Design review of a minibinder against archaeal ribosomal protein S8

The target is archaeal 30S ribosomal protein S8, an RNA-binding component of the small ribosomal subunit.

Target sequence: MLHDPLADAISAVRNAEKAGKRECTIGKNSKMIREVLARMQETGYIEKFEVADTARGGKIKVLLSGKINDCKVIVPRYFVKKDEYEQWEKQFLPASGVGILLVSTSKGLASHRDVRGKLGGALVAYVY

The site spans strand residues, nearby helices and several loops. The starting binder, a helical protein of 63 residues, meets it mainly through helix 1, with further contacts from the following loop and helix 2.

Starting binder sequence: DEILEFLMQILGGAKWLIENEKESGSFDEEQIMKLARKAMREFIKENNAPESEIKKAMEEFAQ

All structures here are predicted, and every verdict on binding is computed from them rather than measured.

1. The first candidate makes the replacement Gln9→Val in binder helix 1, where glutamine lies against target Leu119 and hydrogen-bonds to the backbone of Gly120. Adding it should, by prediction, make binding weaker. The variant cannot be placed reliably on the target, but a likely cost is that valine's side chain cannot form the hydrogen bond.

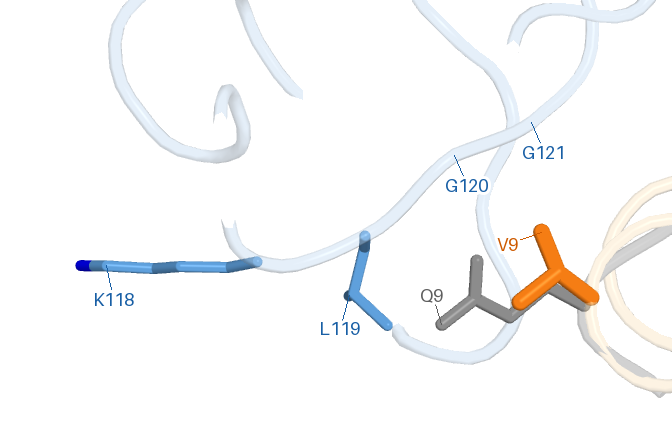
Gln9→Val beside target Leu119 and Gly120, with the old side chain gray, the new one orange and target residues blue. The close-ups each come from a single predicted structure, whose polar contacts are dashed; the description keeps to bonds found in a majority of the models.

2. Trp16→Phe and Leu17→Val change neighbors in helix 1. The tryptophan covers target Met32, Glu35, Ser104, Gly108 and Leu109, while the leucine touches Arg77 and Ser104. If we introduce both, we expect looser binding. No dependable arrangement emerges. The smaller side chains may leave this surface poorly filled, though neither can be blamed alone.

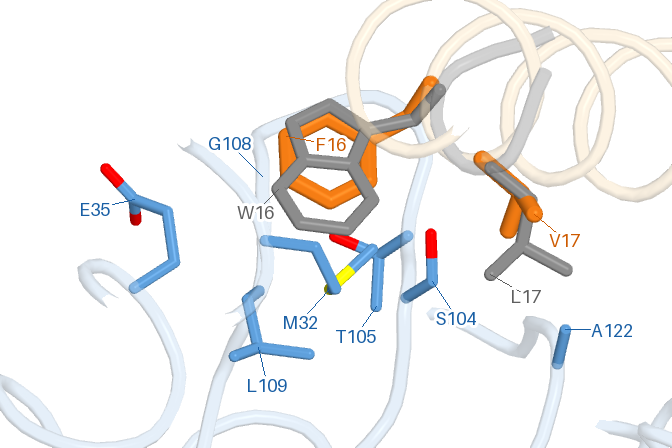
Trp16→Phe and Leu17→Val with target Met32, Glu35, Ser104 and Leu109.

3. This candidate combines Gln9→His, Gly13→Asn and Leu17→Ile along helix 1. The glycine's backbone hydrogen-bonds to target Ser104, between the glutamine at target Gly120 and the leucine at target Arg77. In terms of predicted binding, the set makes the binder inferior to the running best. Its contacts are uncertain. Asparagine might crowd the close approach to Ser104, but the effects cannot be separated.

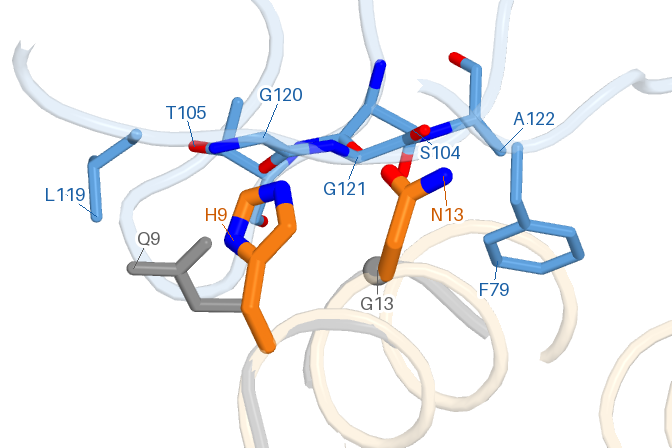
Gln9→His and Gly13→Asn, laid onto the earlier design's pose, near target Phe79, Ser104 and Gly120.

4. Gln9→Lys changes the residue at target Leu119 and Gly120, and Lys56→Glu changes a helix 3 residue with no lasting target contact. This variant's modelled grip is looser than before. Its placement is unresolved. Position 9 is the likelier cause, since a lysine there brings positive charge near target Lys118.

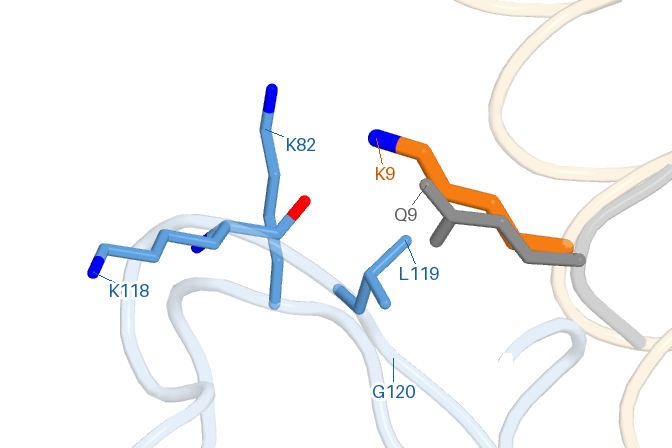
Gln9→Lys, laid onto the earlier design's pose, near target Lys82, Lys118 and Leu119.

5. Phe6→Leu and Leu17→Met both lie in helix 1, where the phenylalanine rests on target Val80 and Lys81, and the leucine on Arg77 and Ser104. Carrying the pair, the predicted complex appears less stable than the running best. No trustworthy structure shows why. Losing a flat ring and gaining a more flexible chain could each loosen the packing.

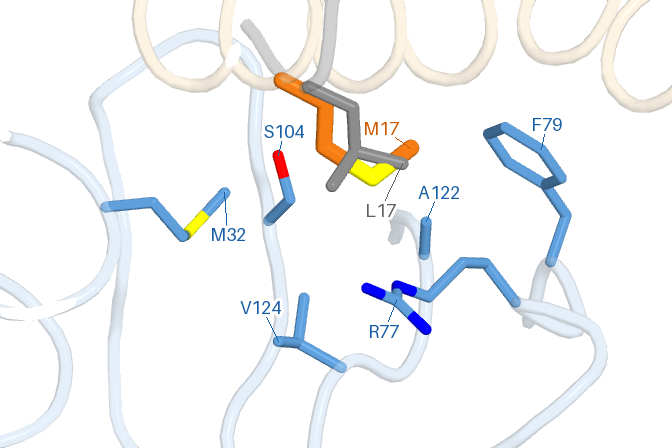
Leu17→Met among target Met32, Arg77, Phe79 and Ser104.

6. Gly12→Gln adds a side chain where helix 1 only grazes target Thr105 and Ser106, and Trp16→Met removes the ring lying across Met32, Glu35 and Leu109. Where these replacements are made, computed affinity slips. The binder finds no clear position. Methionine probably cannot cover the same area as tryptophan, although the glutamine may also contribute.

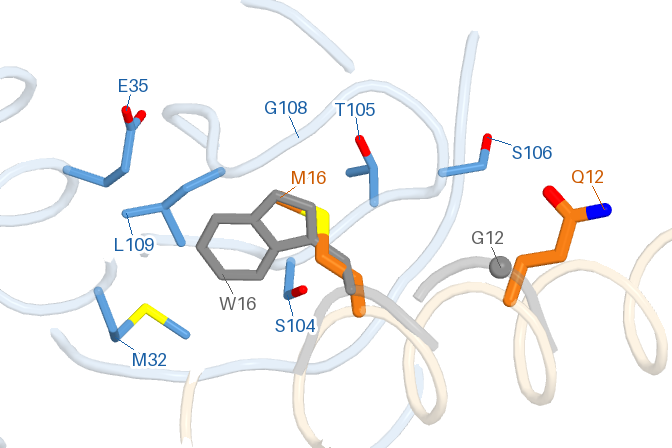
Trp16→Met and Gly12→Gln with target Met32, Thr105, Ser106 and Leu109.

7. Phe43→Ile alters a helix 2 residue that leans on target Lys81. Adding it should leave predicted binding about the same, and it is not kept. Isoleucine still touches Lys81. Binder Phe6 loses its contact with that lysine, while binder Gln9 gains a hydrogen bond to the target's Lys118 backbone. An aromatic ring seems unnecessary at position 43.

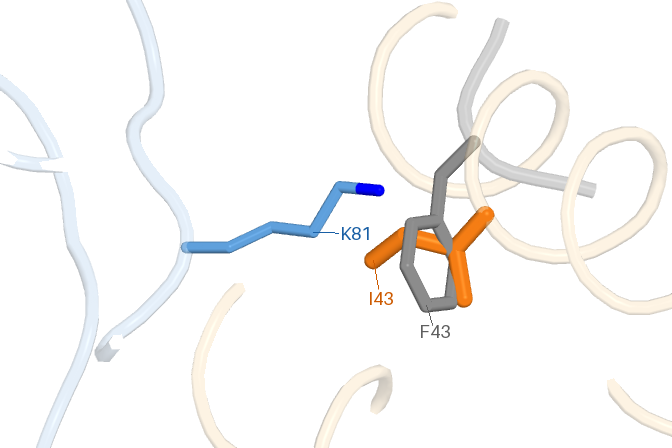
Phe43→Ile beside target Lys81.

8. Ser26→Gln changes a loop residue touching target Pro5, and Phe43→Tyr adds a hydroxyl to the ring at target Lys81. If we introduce both, we expect steady binding, so the starting design remains the running best. Tyrosine keeps the Lys81 contact and glutamine shifts to target Asp4. Binder Glu23 loses its contact with target Ser30 and its hydrogen bond to the Lys31 backbone, so gains and losses may cancel.

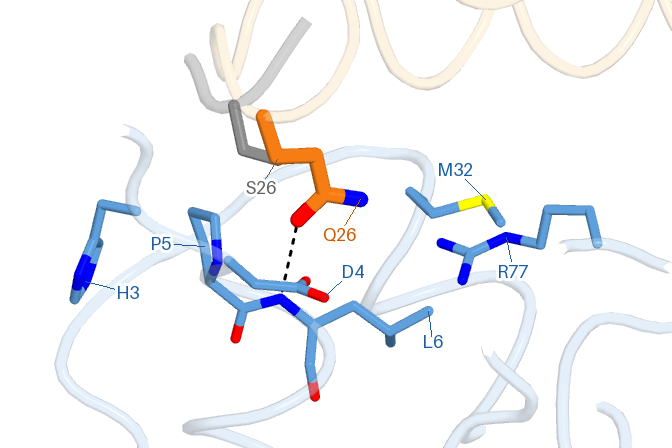
Ser26→Gln near target His3, Asp4 and Pro5.

9. Gly13→Pro and Trp16→Met change helix 1 residues that both meet target Ser104, while Pro50→Glu changes a loop residue without a steady partner. In terms of binding the target, the three are predicted to fall short of the running best. The bound geometry is uncertain. Proline lacks a backbone amide hydrogen and may distort the helix, and the loss of tryptophan is again a suspect.

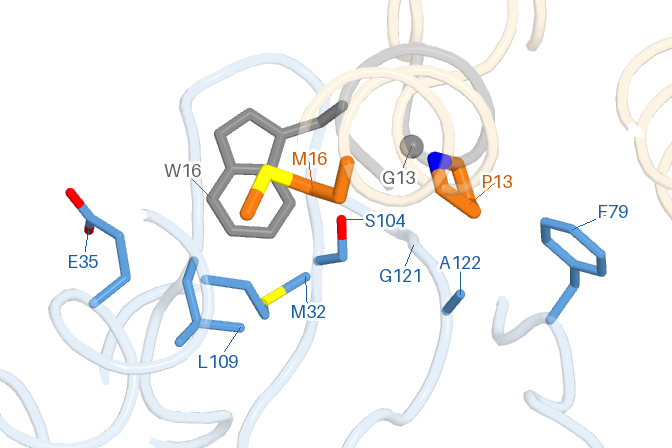
Trp16→Met and Gly13→Pro with target Met32, Phe79, Ser104 and Gly121.

10. Gln9→Ile and Leu17→Met alter the helix 1 contacts with target Leu119 and Gly120, and with Arg77 and Ser104, respectively. The variant's computed grip is looser than before. New contacts cannot be assigned. Like valine, isoleucine offers no side-chain hydrogen bond at position 9, but the methionine may share responsibility.

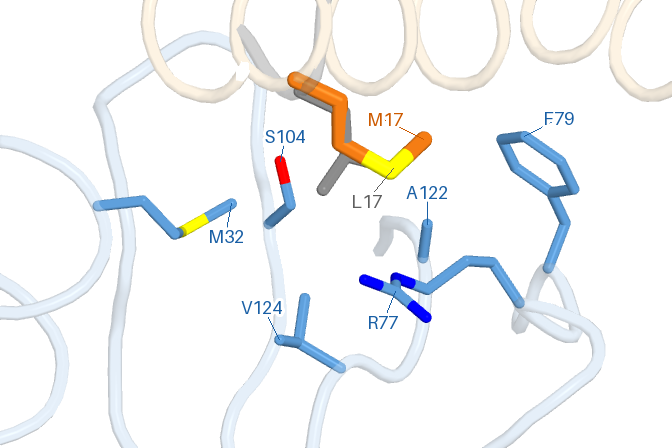
Leu17→Met with target Arg77, Ser104, Ala122 and Val124.

11. Gly13→Ala adds a methyl group where helix 1 bonds to target Ser104, and Ser26→Tyr enlarges the loop residue at target Pro5. Carrying both, the modelled complex appears more stable, and this candidate becomes the running best. Alanine retains the backbone hydrogen bond and nestles against target Phe79, Ser104 and Gly121. Tyrosine spreads over target Leu2, His3, Asp4 and Pro5. Both plausibly bury more surface, and alanine also favors a helix, but their shares are unknown.

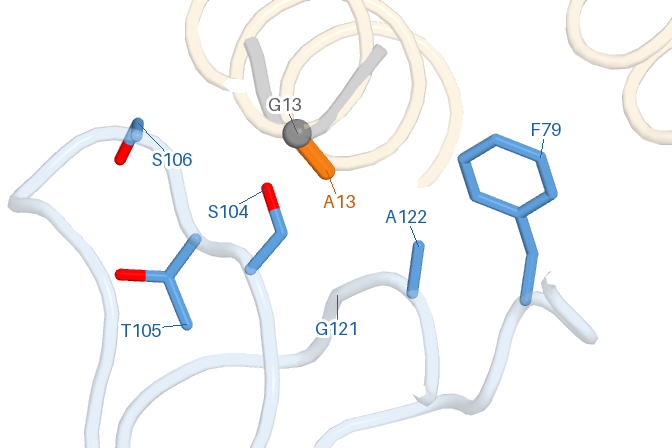
Gly13→Ala among target Phe79, Ser104 and Gly121.

12. Gln9→Asp shortens and charges the helix 1 residue that touches target Leu119 and bonds to the Gly120 backbone. Where it is made, predicted affinity climbs, and the replacement is carried forward. Aspartate keeps a hydrogen bond to that backbone and rests on Gly120 instead of Leu119, while binder Glu5 now reaches target Lys82. A short, negatively charged acceptor probably suits a backbone amide with lysines nearby.

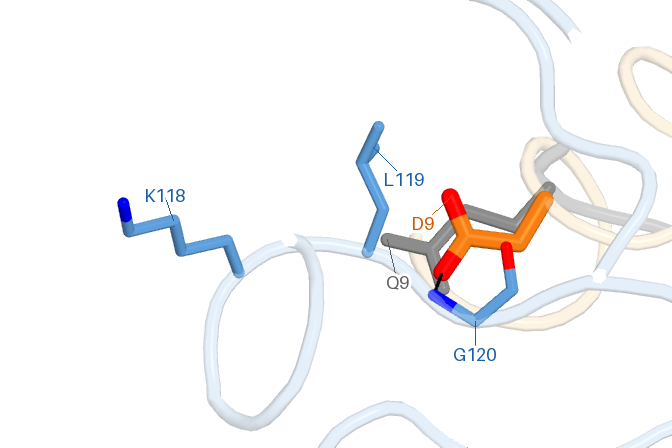
Gln9→Asp beside target Lys118, Leu119 and Gly120.

13. Leu17→Val trims the helix 1 contact with target Arg77 and Ser104. It comes with Asn20→Glu, at a residue that lies against target Lys31 and Met32 and shares a backbone-to-backbone hydrogen bond with Met32. Adding the pair is predicted to make binding far weaker. No reliable complex results. Valine may underfill its site, or the longer, charged glutamate may upset the close backbone approach.

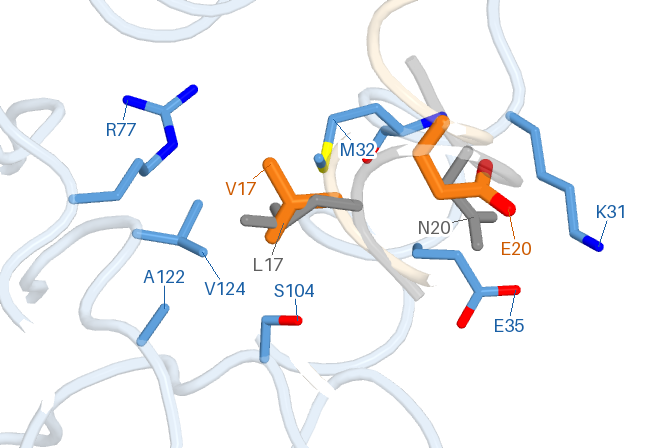
Asn20→Glu and Leu17→Val with target Lys31, Met32, Glu35 and Arg77.

14. This candidate carries Asp9→Ala, Glu21→Lys and Ala36→Arg. In helix 1, the aspartate bonds to target Gly120, and the glutamate touches Met32 and forms a salt bridge with Arg77 while sitting near the like-charged Asp4. The alanine, in helix 2, just brushes target Phe79. If we introduce all three, we expect much looser binding. Without a credible structure the cause is inferred: a lost hydrogen bond, a positive charge facing Arg77 and added bulk near Phe79 could each hurt.

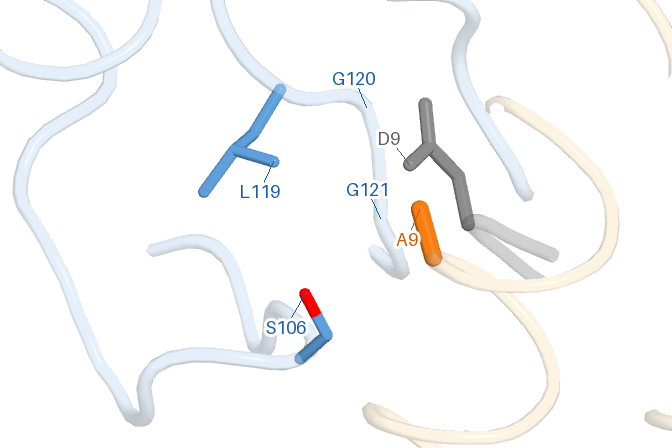
Asp9→Ala near target Ser106, Leu119 and Gly120.

15. Phe6→Tyr, Leu17→Ile and Phe27→Glu come together. In the running best, Phe6 touches target Phe79, Val80 and Lys81, Leu17 meets Arg77 and Ser104, and the loop residue Phe27 only skims Arg77. In terms of predicted binding, this candidate is superior to the running best and takes its place. Tyrosine hydrogen-bonds to the target's Val80 backbone while resting on Val80 and Lys81, and isoleucine adds target Met32 to the leucine's contacts. Binder Glu27 has no steady partner, and binder Glu5 stops packing against target Lys82. The new bond and packing may explain the gain, but no replacement is tested alone.

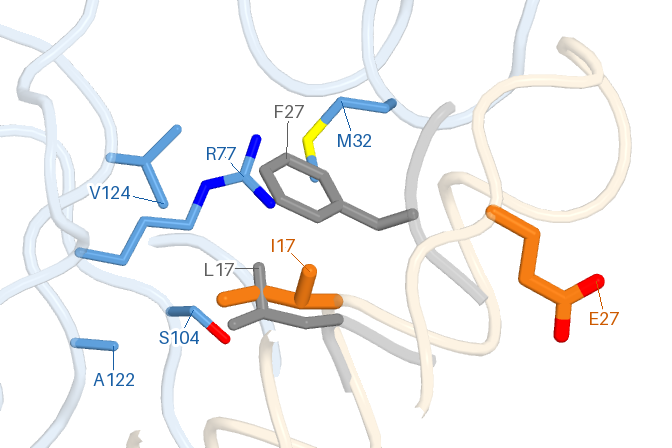
Leu17→Ile and Phe27→Glu with target Met32, Arg77 and Ser104.

16. Tyr6→Ile replaces the helix 1 ring that lies on target Val80 and Lys81 and bonds to the Val80 backbone. This variant's predicted grip is looser than before, so tyrosine stays. Isoleucine touches only Lys81, suggesting that the ring's reach and its hydroxyl are useful at Val80.

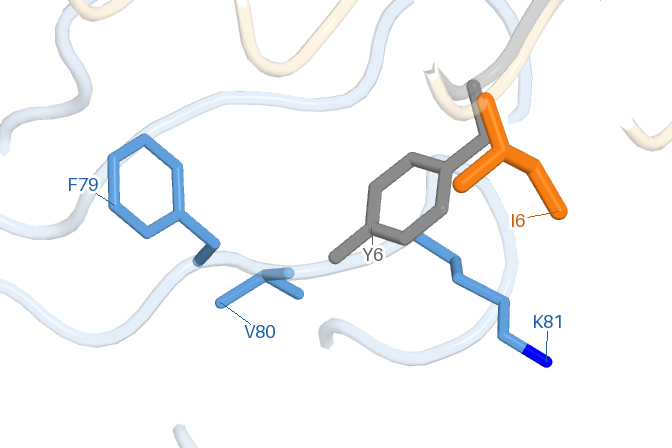
Tyr6→Ile beside target Phe79, Val80 and Lys81.

The best design overall is candidate 15, which is predicted to bind far better than the start. It carries Phe6→Tyr, Gln9→Asp, Gly13→Ala, Leu17→Ile, Ser26→Tyr and Phe27→Glu. Its interface is modelled with confidence and includes a salt bridge from binder Glu5 to target Lys82.

Final binder sequence: DEILEYLMDILGAAKWIIENEKESGYEDEEQIMKLARKAMREFIKENNAPESEIKKAMEEFAQ

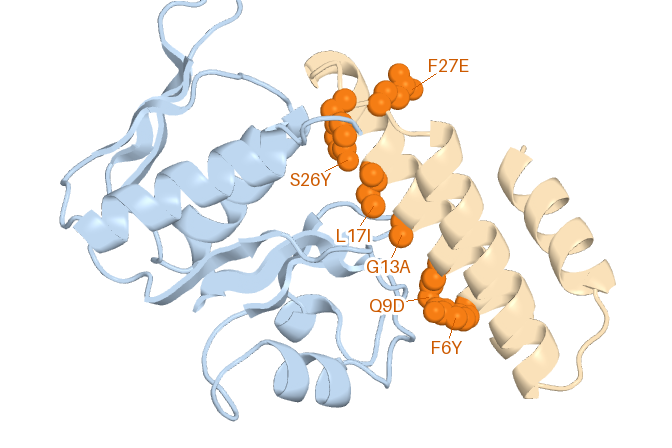
The whole final complex, with the target pale blue, the binder pale orange and side chains that differ from the start as orange spheres.

The predictions favor a binder whose first helix combines close packing with hydrogen bonds to the target's loop backbones. The clearest evidence, from single replacements, supports aspartate at binder position 9, facing target Gly120, and tyrosine over isoleucine at position 6, facing Val80. Combined replacements suggest a small alanine at 13 against target Ser104, a broad tryptophan at 16 across Met32 and Leu109, isoleucine at 17 against Met32 and Arg77, and tyrosine at 26 over the target's N-terminus. The favored design also keeps binder Asn20 at target Met32, binder Glu21 paired with target Arg77, and binder Ile10, Ala36 and Ala39 around target Phe79. Position 43 appears tolerant of other bulky side chains.

The predictions disfavor valine at binder position 9. With less certainty, because these replacements come with others, they also argue against other nonpolar or basic residues there, leucine at 6, asparagine or proline at 13, smaller residues at 16, and valine or methionine at 17. The largest predicted losses come from combinations that include glutamate at 20, or lysine at 21 with arginine at 36.